Fitting an antibody to an arginine-rich surface

How does a binder grip a surface where small hydrophobic side chains lie among long, charged arginines? It must cover the nonpolar groups while leaving each charge with a partner or access to water. This problem is posed by a patch of strands and loops on our target, a DUF6504 domain-containing protein from Micrococcales.

The target sequence is: MRRCAEAVEVRTVQEIGAERPDAFVWRGRLYVVCEVVDRWFRRHPWWRHVTEDDGLAWETGADETVWRVEARAGRHQPMGVFDLVAPPAGVAAGWQLDRVLD

The starting antibody Fv is: VH: QVQLQQSGPRLVRPSQTLSLTCAISGDSITRASVDWSWIRQSPSRGLEWLGRTYYNSQWYNDYAVSVKSRITVNPDTSRNQFTLQLNSVTPEDTALYYCARENVIVKRPTKIIDYWGQGTLVTVSS VL: QSALTQPASVSGSPGQSITISCTGTSSNVGGYGGVSWYQQHPDKAPKVLLYEYSKRASGVSSRFSGSKSGNTASLTISGLQAEDQADYHCSSFGRKLTFVFGGGTKLTVL

Here is the predicted structure of the unmutated complex.
């Protein structure tokens, strides 16, 4: 299991009323998502902001969506397990690859 | 500018091995974001993707199920080329064979076939 | 899967618009990977025109456009010209990491 924090380009598809990851590019290779293993929300760590400049103690964070997926780059390669992090709704940011499991 | 130049025999007897070579100029066979493939075209089946080779820290191959038991695609990094070998050919393997580059469109992402060789008509006949 | 269905032929006169269809299933045309279109003149290799249903490849005229509705992708050629006479192939790239092609459509410019 490896922690990352790499920006990735992610394609999503609309299925069953939800937008789910379908493919991504990591280090120049196209990975095809074969299965979504899990999905959960985590709070963006807004408390890491120091507010000394603007006088506010807090900055309201938004939830990130973490998608745990099985994916591969080739027909005969074993599935890897990846945690893809979608930016919070309305945030002009890209997706992140947070972890590579196994 | 990328160019793919094919070579190899145009007539092959049944049960023998079809062998073609694709030489690459203007690109490197080890480039991470591209794959190198063979596609054939016949009147009865149209365009048919056969397989690819690609480099990702080591060499990998992916093959179409229809030919998996008979196909080999081999890279040659020293010559910047790759080959197709198709064993035990029959007249059904008569086709126009193309080598091609598969390119990843990162922003979407997806793959396309953006460069093709000139084509080699291979006839399998006794 | 190898069942991307295209009409065998279409025809049109110079200046008109024509549309070529590519029909598949929710797992190829309607789903992952999108549809690409390739133009092939006689005795030449195919070249990519569109990808992801409607995105034009570099150097491709804006007379070529594409769309998708359900499990059918469409290539439209406006302002038809004699040099547009060619075969047109649709393709999909799917979860099996393979390319699948339609049977091809011969366009005749009258």
């Amino acid at each position: 299991m490896r922690r990352c924090a790499e920006a990735v380009e992610v394609r999503t598809v609309q299925e069953i009323g939800a937008e789910r990851p379908d493919a991504f590019v990591w280090r120049g290779r196209l990975y095809v998502v074969c299965e979504v293993v899990d999905r959960w929300f985590r709070r963006h760590p807004w408390w890491r902001h120091v507010t000394e400049d603007d006088g506010l103690a807090w900055e309201t964070g938004a939830d990130e969506t973490v998608w745990r997926v099985e994916a591969r780059a080739g027909r005969h390669q074993p599935m890897g397990v990846f945690d893809l992090v979608a930016p919070p709704a309305g945030v002009a940011a890209g997706w992140q690859l947070d972890r590579v499991l196994d | 500018q990328v160019q793919l130049q094919q070579s190899g025999p145009r007539l092959v007897r049944p049960s023998q091995t079809l062998s073609l070579t694709c030489a690459i100029s203007g690109d490197s066979i080890t480039r991470a974001s591209v794959d190198w493939s063979w596609i054939r075209q016949s009147p009865s089946r149209g365009l048919e993707w056969l397989g690819r080779t690609y480099y990702n820290s080591q060499w990998y191959n992916d093959y179409a199920v229809s030919v998996k038991s008979r196909i080999t695609v081999n890279p040659d990094t020293s010559r910047n080329q790759f080959t197709l070998q198709l064993n035990s050919v029959t007249p059904e393997d008569t086709a126009l064979y193309y080598c091609a580059r598969e390119n990843v469109i990162v922003k979407r992402p997806t793959k396309i076939i953006d460069y093709w060789g000139q084509g080699t008509l291979v006839t399998v006949s006794s | 899967q190898s069942a991307l269905t295209q009409p065998a032929s279409v025809s049109g006169s110079p200046g008109q618009s024509i549309t070529i269809s590519c029909t598949g299933t929710s797992s190829n045309v309607g789903g992952y990977g999108g549809v690409s279109w390739y133009q092939q003149h006689p005795d030449k290799a195919p070249k990519v025109l569109l990808y992801e249903y409607s995105k034009r490849a570099s150097g491709v005229s804006s007379r070529f456009s594409g769309s998708k509705s359900g499990n059918t992708a469409s290539l439209t050629i406006s302002g038809l010209q004699a040099e547009d006479q060619a075969d047109y192939h649709c393709s999909s790239f799917g979860r099996k990491l393979t390319f699948v092609f339609g049977g091809g459509t011969k366009l005749t410019v009258l």

All structures here are predicted, and all binding outcomes are inferred from them, with nothing measured. Binder residues carry HC for the heavy chain or LC for the light chain, and residues without a prefix belong to the target. Numbering is sequential along each chain, not by an antibody scheme. Each design is compared with the parent sequence, meaning the best one so far.

Our model estimates that LC Tyr32Phe, in CDR-L1, boosts binding. The tyrosine rests against the target's Asp22, whereas the phenylalanine lies against Ala23, Leu30 and Val32 and makes a backbone hydrogen bond to Arg11. Removing the hydroxyl probably lets the ring settle onto this nonpolar patch. The swap enters the parent sequence.

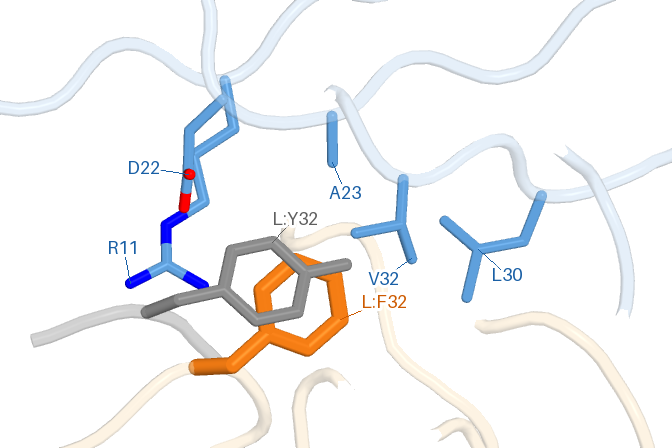
LC Tyr32Phe, with the old side chain in gray, the new one in orange, and target Arg11, Asp22, Ala23, Leu30 and Val32 in blue. Throughout, dashed lines are the polar contacts of just the one model drawn; the description keeps to bonds found in a majority of the models.

Carrying LC Phe93Tyr, in CDR-L3, the binder is predicted to bind less well than the parent sequence. Both rings touch Leu30, so the contacts offer no clear explanation, though a hydroxyl may be costly to bury beside a leucine. LC Phe93 stays.

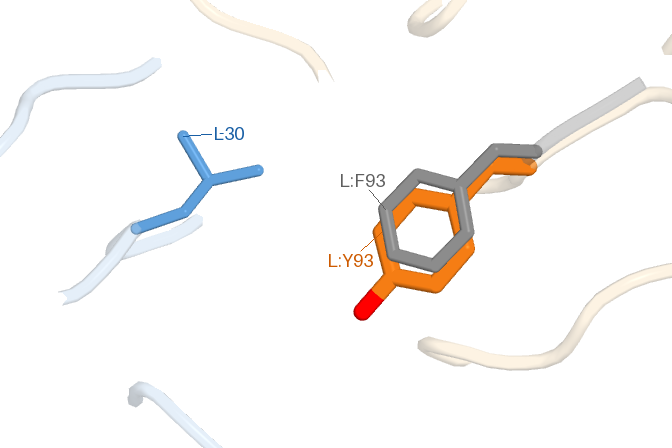
LC Phe93Tyr beside target Leu30.

For HC Tyr60Asn, in CDR-H2, the predicted outcome is a large loss of affinity. Asparagine still reaches Gln77, as tyrosine does, but the hydrogen bond from HC Asn56 to Tyr31 disappears. The broad ring may support the loop against the target in a way that a small amide cannot, and it is retained.

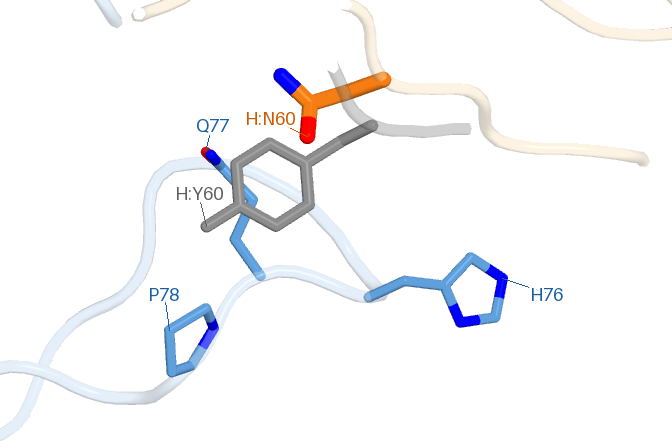
HC Tyr60Asn with target His76, Gln77 and Pro78.

Our model estimates that HC Val104Trp, in CDR-H3, sharply diminishes binding. Valine only grazes Val25, Gly28 and Leu30. The tryptophan design cannot be placed reliably, so its contacts are unknown. The indole may simply be too large for the space, and the swap is dropped.

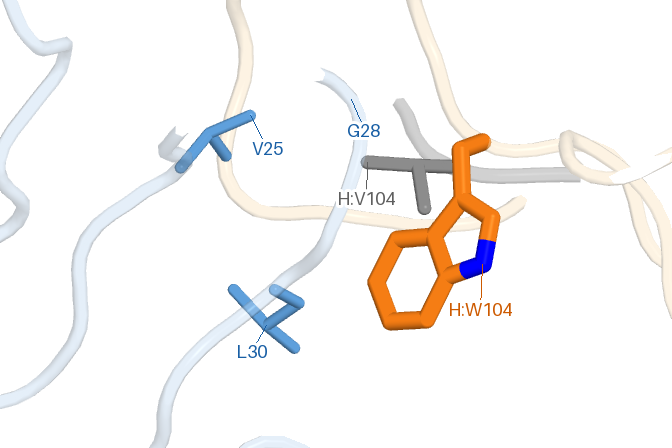
HC Val104Trp near target Val25, Gly28 and Leu30.

With LC Lys96Asp, in CDR-L3, the binder improves in predicted binding. The backbone hydrogen bond to Arg75 remains, and the new carboxylate adds a salt bridge to the same arginine. HC Tyr63 also gains a backbone hydrogen bond there. Replacing a positive charge with a negative one beside Arg75 is the likely benefit, and the swap is carried forward.

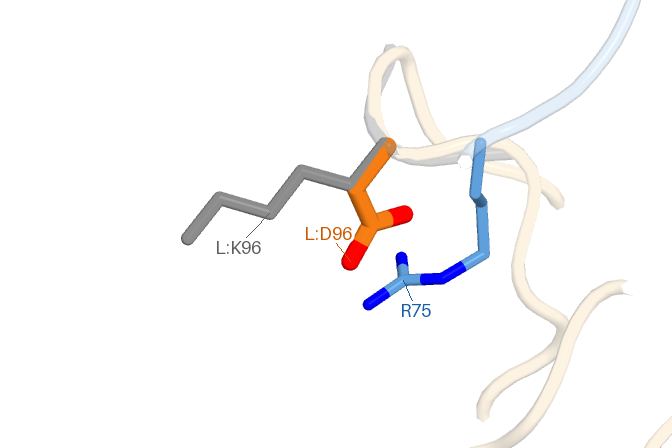
LC Lys96Asp beside target Arg75.

For HC Pro109Arg, in CDR-H3, the prediction is a steep fall in affinity. Proline nestles against Arg11, Ala23, Val25 and Leu30. Arginine reaches Val10 and forms a salt bridge with Glu9, but gives up Ala23 and Leu30. The ion pair apparently cannot repay the loss of a compact ring that both fits the patch and stiffens the loop. Proline stays.

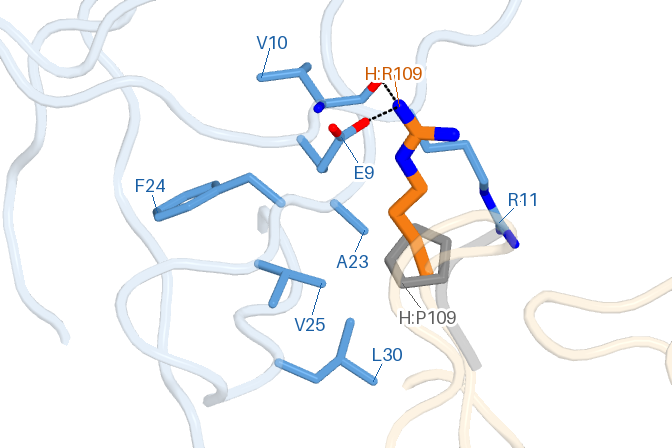
HC Pro109Arg with target Glu9, Val10, Arg11, Ala23, Val25 and Leu30.

Our model estimates that HC Ile112Val leaves binding about the same. Neither side chain makes a lasting contact with the target from this CDR-H3 position, which may be why trimming a methyl group matters little. The parent sequence is unchanged.

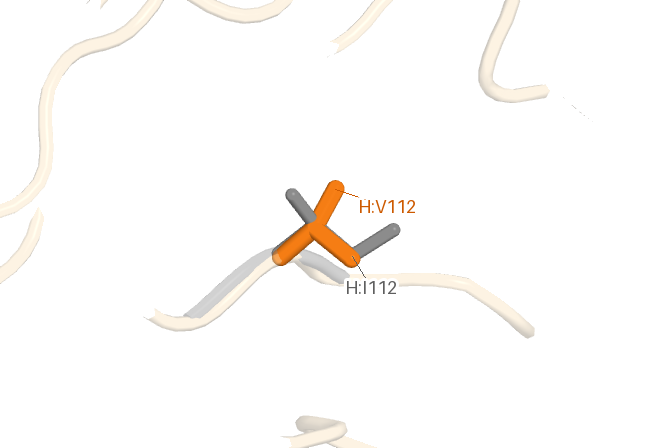
HC Ile112Val, with no target residue close enough to be drawn.

Carrying HC Tyr54Leu, in CDR-H2, the binder is impaired in modelled binding. Leucine touches Arg29 just as tyrosine does, while elsewhere LC Phe32 loses contact with Leu30. A branched hydrocarbon may be a poorer neighbour for arginine than a ring with a polar tip. The swap is set aside.

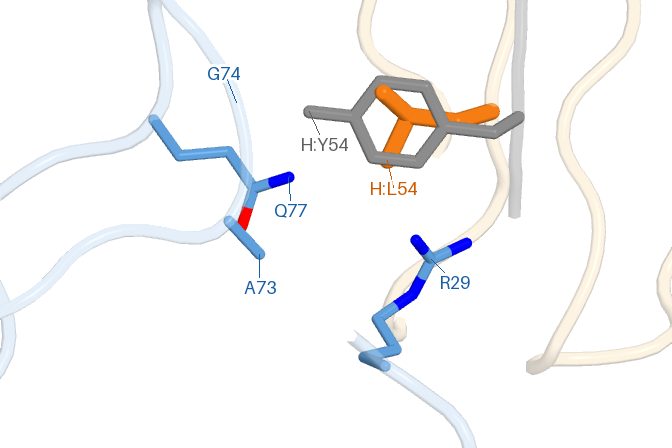
HC Tyr54Leu with target Arg29, Ala73, Gly74 and Gln77.

For HC Asn56Asp + HC Lys111Ser, the predicted outcome is a loss of affinity. In CDR-H2, the aspartate stays against Arg29 and adds a hydrogen bond to Gln77. In CDR-H3, neither lysine nor serine holds a steady contact in this comparison. Elsewhere, HC Asp62 loses Gly74 and LC Phe32 loses Leu30. We cannot assign the cost to either swap, and neither is kept.

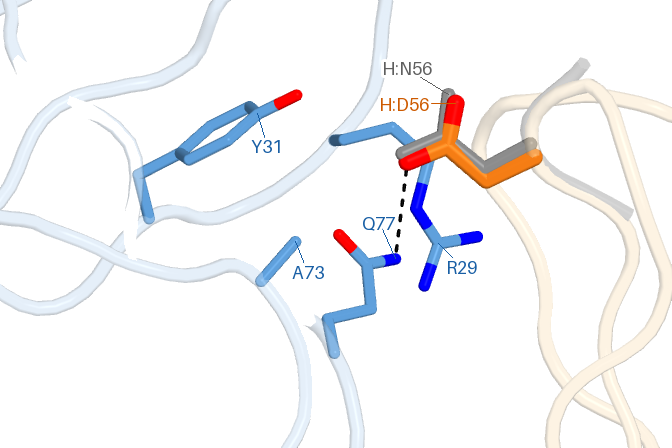
HC Asn56Asp with target Arg29, Tyr31, Ala73 and Gln77.

Our model estimates that LC Phe32Trp + LC Thr98Tyr diminishes binding. The tryptophan keeps Leu30 and Val32 but leans on Arg11 in place of Ala23. The tyrosine, in CDR-L3, keeps threonine's contact with Arg75 and adds a hydrogen bond, yet the salt bridge from LC Asp96 to that arginine is lost. The added bulk may disturb good existing contacts, though the two effects cannot be separated. Both swaps are dropped.

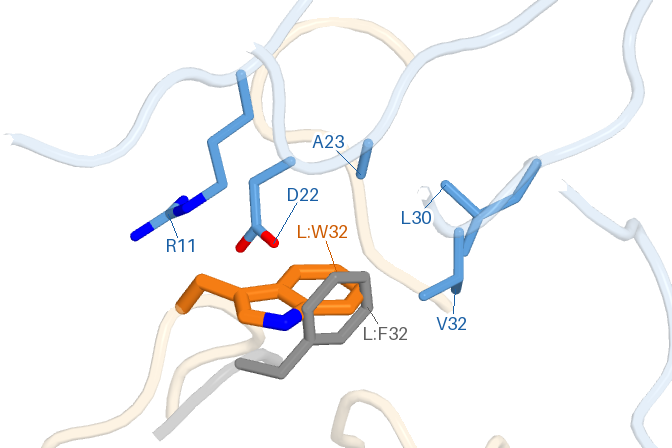
LC Phe32Trp with target Arg11, Asp22, Ala23, Leu30 and Val32.

With HC Tyr54Ser + LC Arg95Lys, the binder is essentially unchanged in predicted binding. The lysine, in CDR-L3, preserves arginine's salt bridge to Asp22 and hydrogen bond to the Val33 backbone, touches Val32, and comes near the like charge of Arg20. The serine leaves Arg29, which also loses its salt bridge to HC Asp35 but gains a hydrogen bond from HC Asn56. Gains and losses may cancel, and the parent sequence stands.

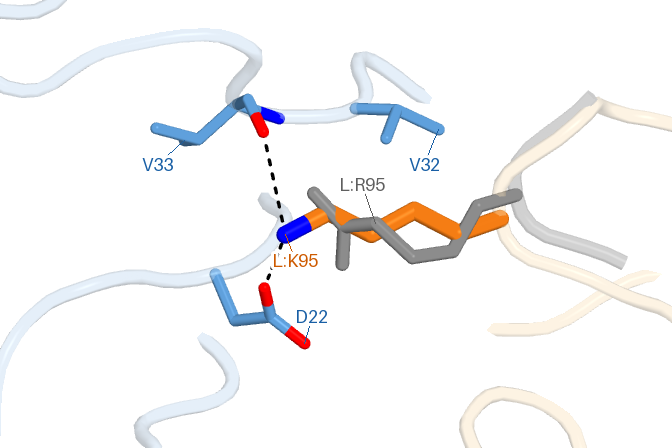
LC Arg95Lys with target Asp22, Val32 and Val33.

For LC Leu97Phe + LC Phe99Trp, both in CDR-L3, the predicted outcome is a gain of affinity. Leucine at LC 97 touches Val32, Gly74 and Arg75, and phenylalanine extends that coverage to Arg72 and Ala73. LC 99 has no steady target contact with either ring. The wider packing is a plausible cause, but this pair alone cannot establish it. Both swaps join the parent sequence.

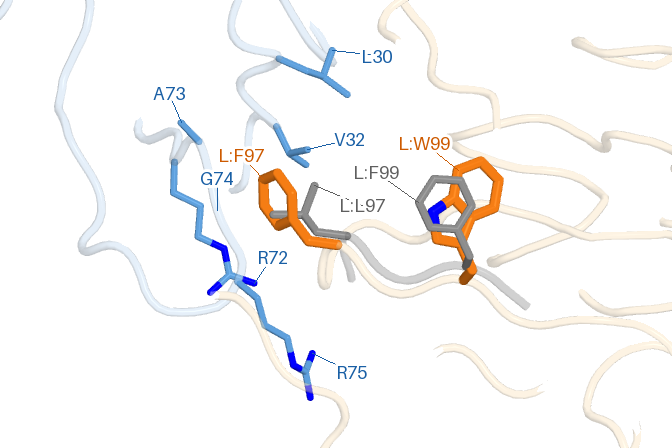
LC Leu97Phe + LC Phe99Trp with target Leu30, Val32 and Arg72 through Arg75.

Our model estimates that HC Tyr54Asn makes no real difference to binding. Tyrosine lies against Arg29 and hydrogen-bonds to Gln77, while asparagine merely brushes Gln77. Arg29 loses its bonds to HC Val34 and HC Asp35 but finds hydrogen bonds with HC Asn56 and the HC Tyr55 backbone. Small polar residues here may permit a compensating rearrangement that leucine does not. The parent sequence keeps tyrosine.

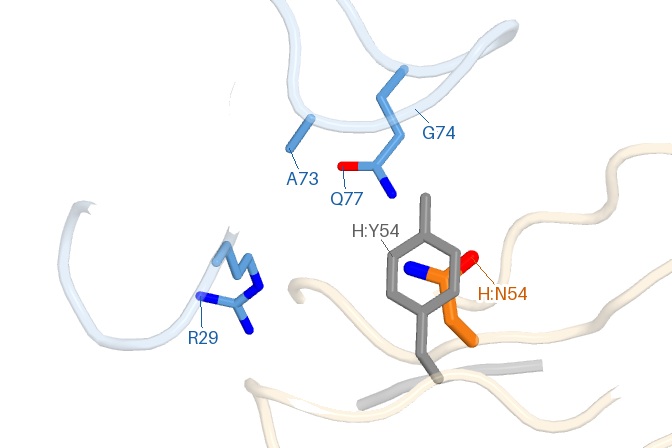
HC Tyr54Asn with target Arg29, Ala73, Gly74 and Gln77.

Carrying LC Arg95Lys + LC Asp96His, the binder is expected to bind more weakly. This time the lysine holds only Val32, without the bonds to Asp22 and Val33. Histidine keeps the backbone hydrogen bond to Arg75 but not the salt bridge. Since lysine is tolerated in another pairing, suspicion falls on the missing carboxylate, although neither swap is isolated. Neither is adopted.

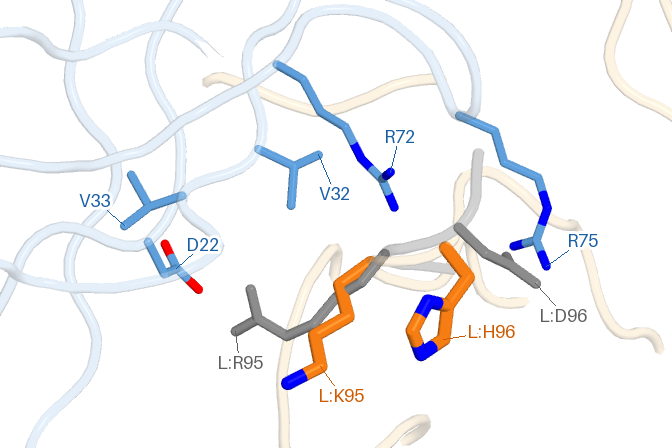
LC Arg95Lys + LC Asp96His with target Asp22, Val32, Val33, Arg72 and Arg75.

For LC Phe97Leu, the prediction is a loss of affinity. Leucine still meets Val32, Arg72, Gly74 and Arg75 but misses Ala73, and HC Tyr63 loses its backbone bond to Arg75. Because LC Trp99 remains, this design isolates the phenylalanine's contribution, which probably comes from its broader face. Phenylalanine stays.

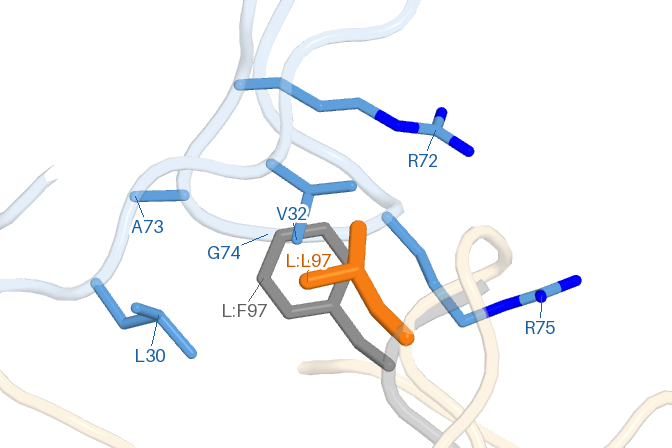
LC Phe97Leu with target Leu30, Val32 and Arg72 through Arg75.

Our model estimates that LC Phe93Leu + LC Phe97Leu weakens binding. LC 93 loses its faint touch on Leu30, LC 97 retains only Val32 and Gly74, and the backbone bond from LC Asp96 to Arg75 goes. The second swap is unfavorable by itself, so the effect of the first remains uncertain. The pair is discarded.

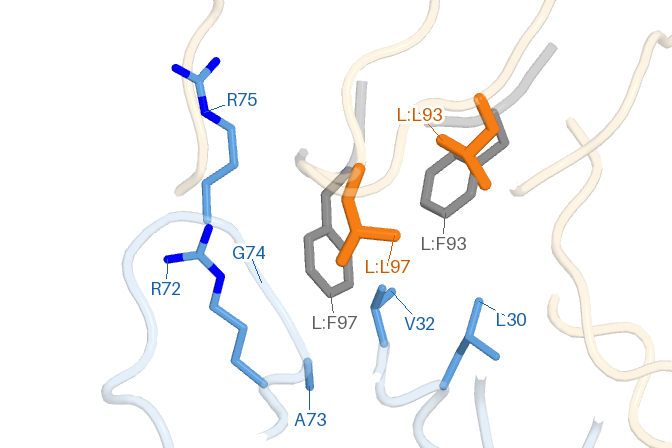
LC Phe93Leu + LC Phe97Leu with target Leu30, Val32 and Arg72 through Arg75.

With HC Arg108Lys, in CDR-H3, the binder shows no appreciable change in predicted binding. Both side chains only skim Val10 and Arg11, and the charge is conserved. LC Phe32 loses its backbone bond to Arg11 without evident cost. The parent sequence keeps arginine.

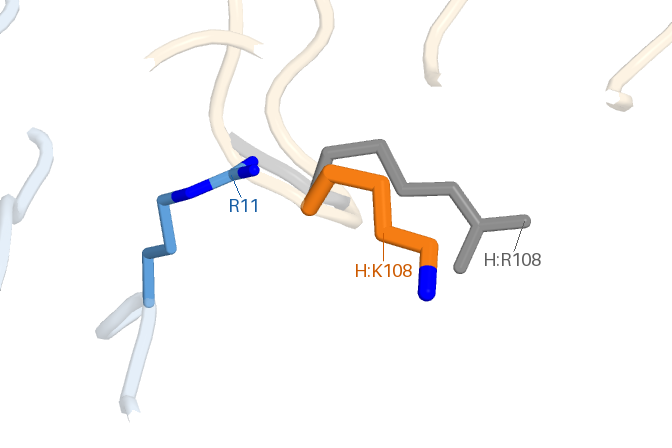
HC Arg108Lys beside target Arg11.

For LC Phe97Gly, the predicted outcome is a severe loss of affinity. Glycine keeps none of the ring's contacts, and the framework residue HC Asp62 also lets go of Gly74 and Arg75. Removing the side chain probably leaves a gap and loosens the binder's loop. The order of phenylalanine, then leucine, then glycine follows the surface each can offer. The swap is rejected.

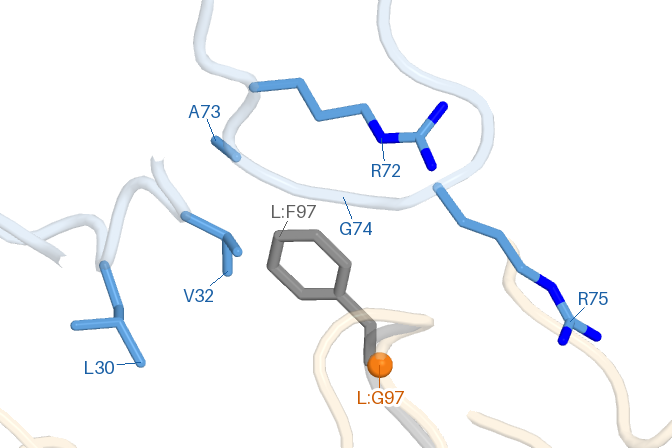
LC Phe97Gly with target Leu30, Val32 and Arg72 through Arg75.

The best design overall carries LC Tyr32Phe + LC Lys96Asp + LC Leu97Phe + LC Phe99Trp. It is predicted to bind far better than the start, and its interface is modelled with confidence.

Its sequence is: VH: QVQLQQSGPRLVRPSQTLSLTCAISGDSITRASVDWSWIRQSPSRGLEWLGRTYYNSQWYNDYAVSVKSRITVNPDTSRNQFTLQLNSVTPEDTALYYCARENVIVKRPTKIIDYWGQGTLVTVSS VL: QSALTQPASVSGSPGQSITISCTGTSSNVGGFGGVSWYQQHPDKAPKVLLYEYSKRASGVSSRFSGSKSGNTASLTISGLQAEDQADYHCSSFGRDFTWVFGGGTKLTVL

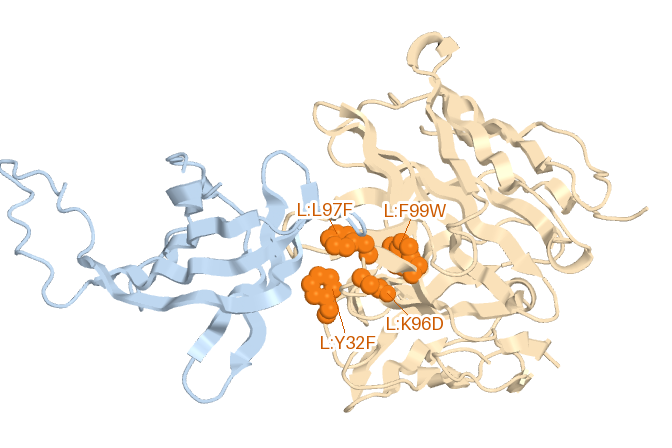
The final complex, with the target in pale blue, the binder in pale orange, and side chains that differ from the start as orange spheres.

What does this target want from a binder? The predictions favor phenylalanine at LC 32, over Ala23 and Val32, and at LC 97, spanning Val32 and Arg72 through Arg75. They favor aspartate at LC 96 to pair with Arg75, compact proline at HC 109 against Val25 and Leu30, and tyrosine at HC 60 beside Gln77. A basic residue at LC 95 supplies a partner for Asp22. There is more latitude at HC 54, which accepts tyrosine or a small polar residue, and at HC 108 and HC 112, which tolerate conservative swaps.

The predictions disfavor ring hydroxyls at LC 32 and LC 93, tryptophan at HC 104, arginine at HC 109, leucine at HC 54, and smaller side chains at LC 97 or HC 60. They tend to reward a new salt bridge or hydrogen bond only when the packing and charge pairs around it survive.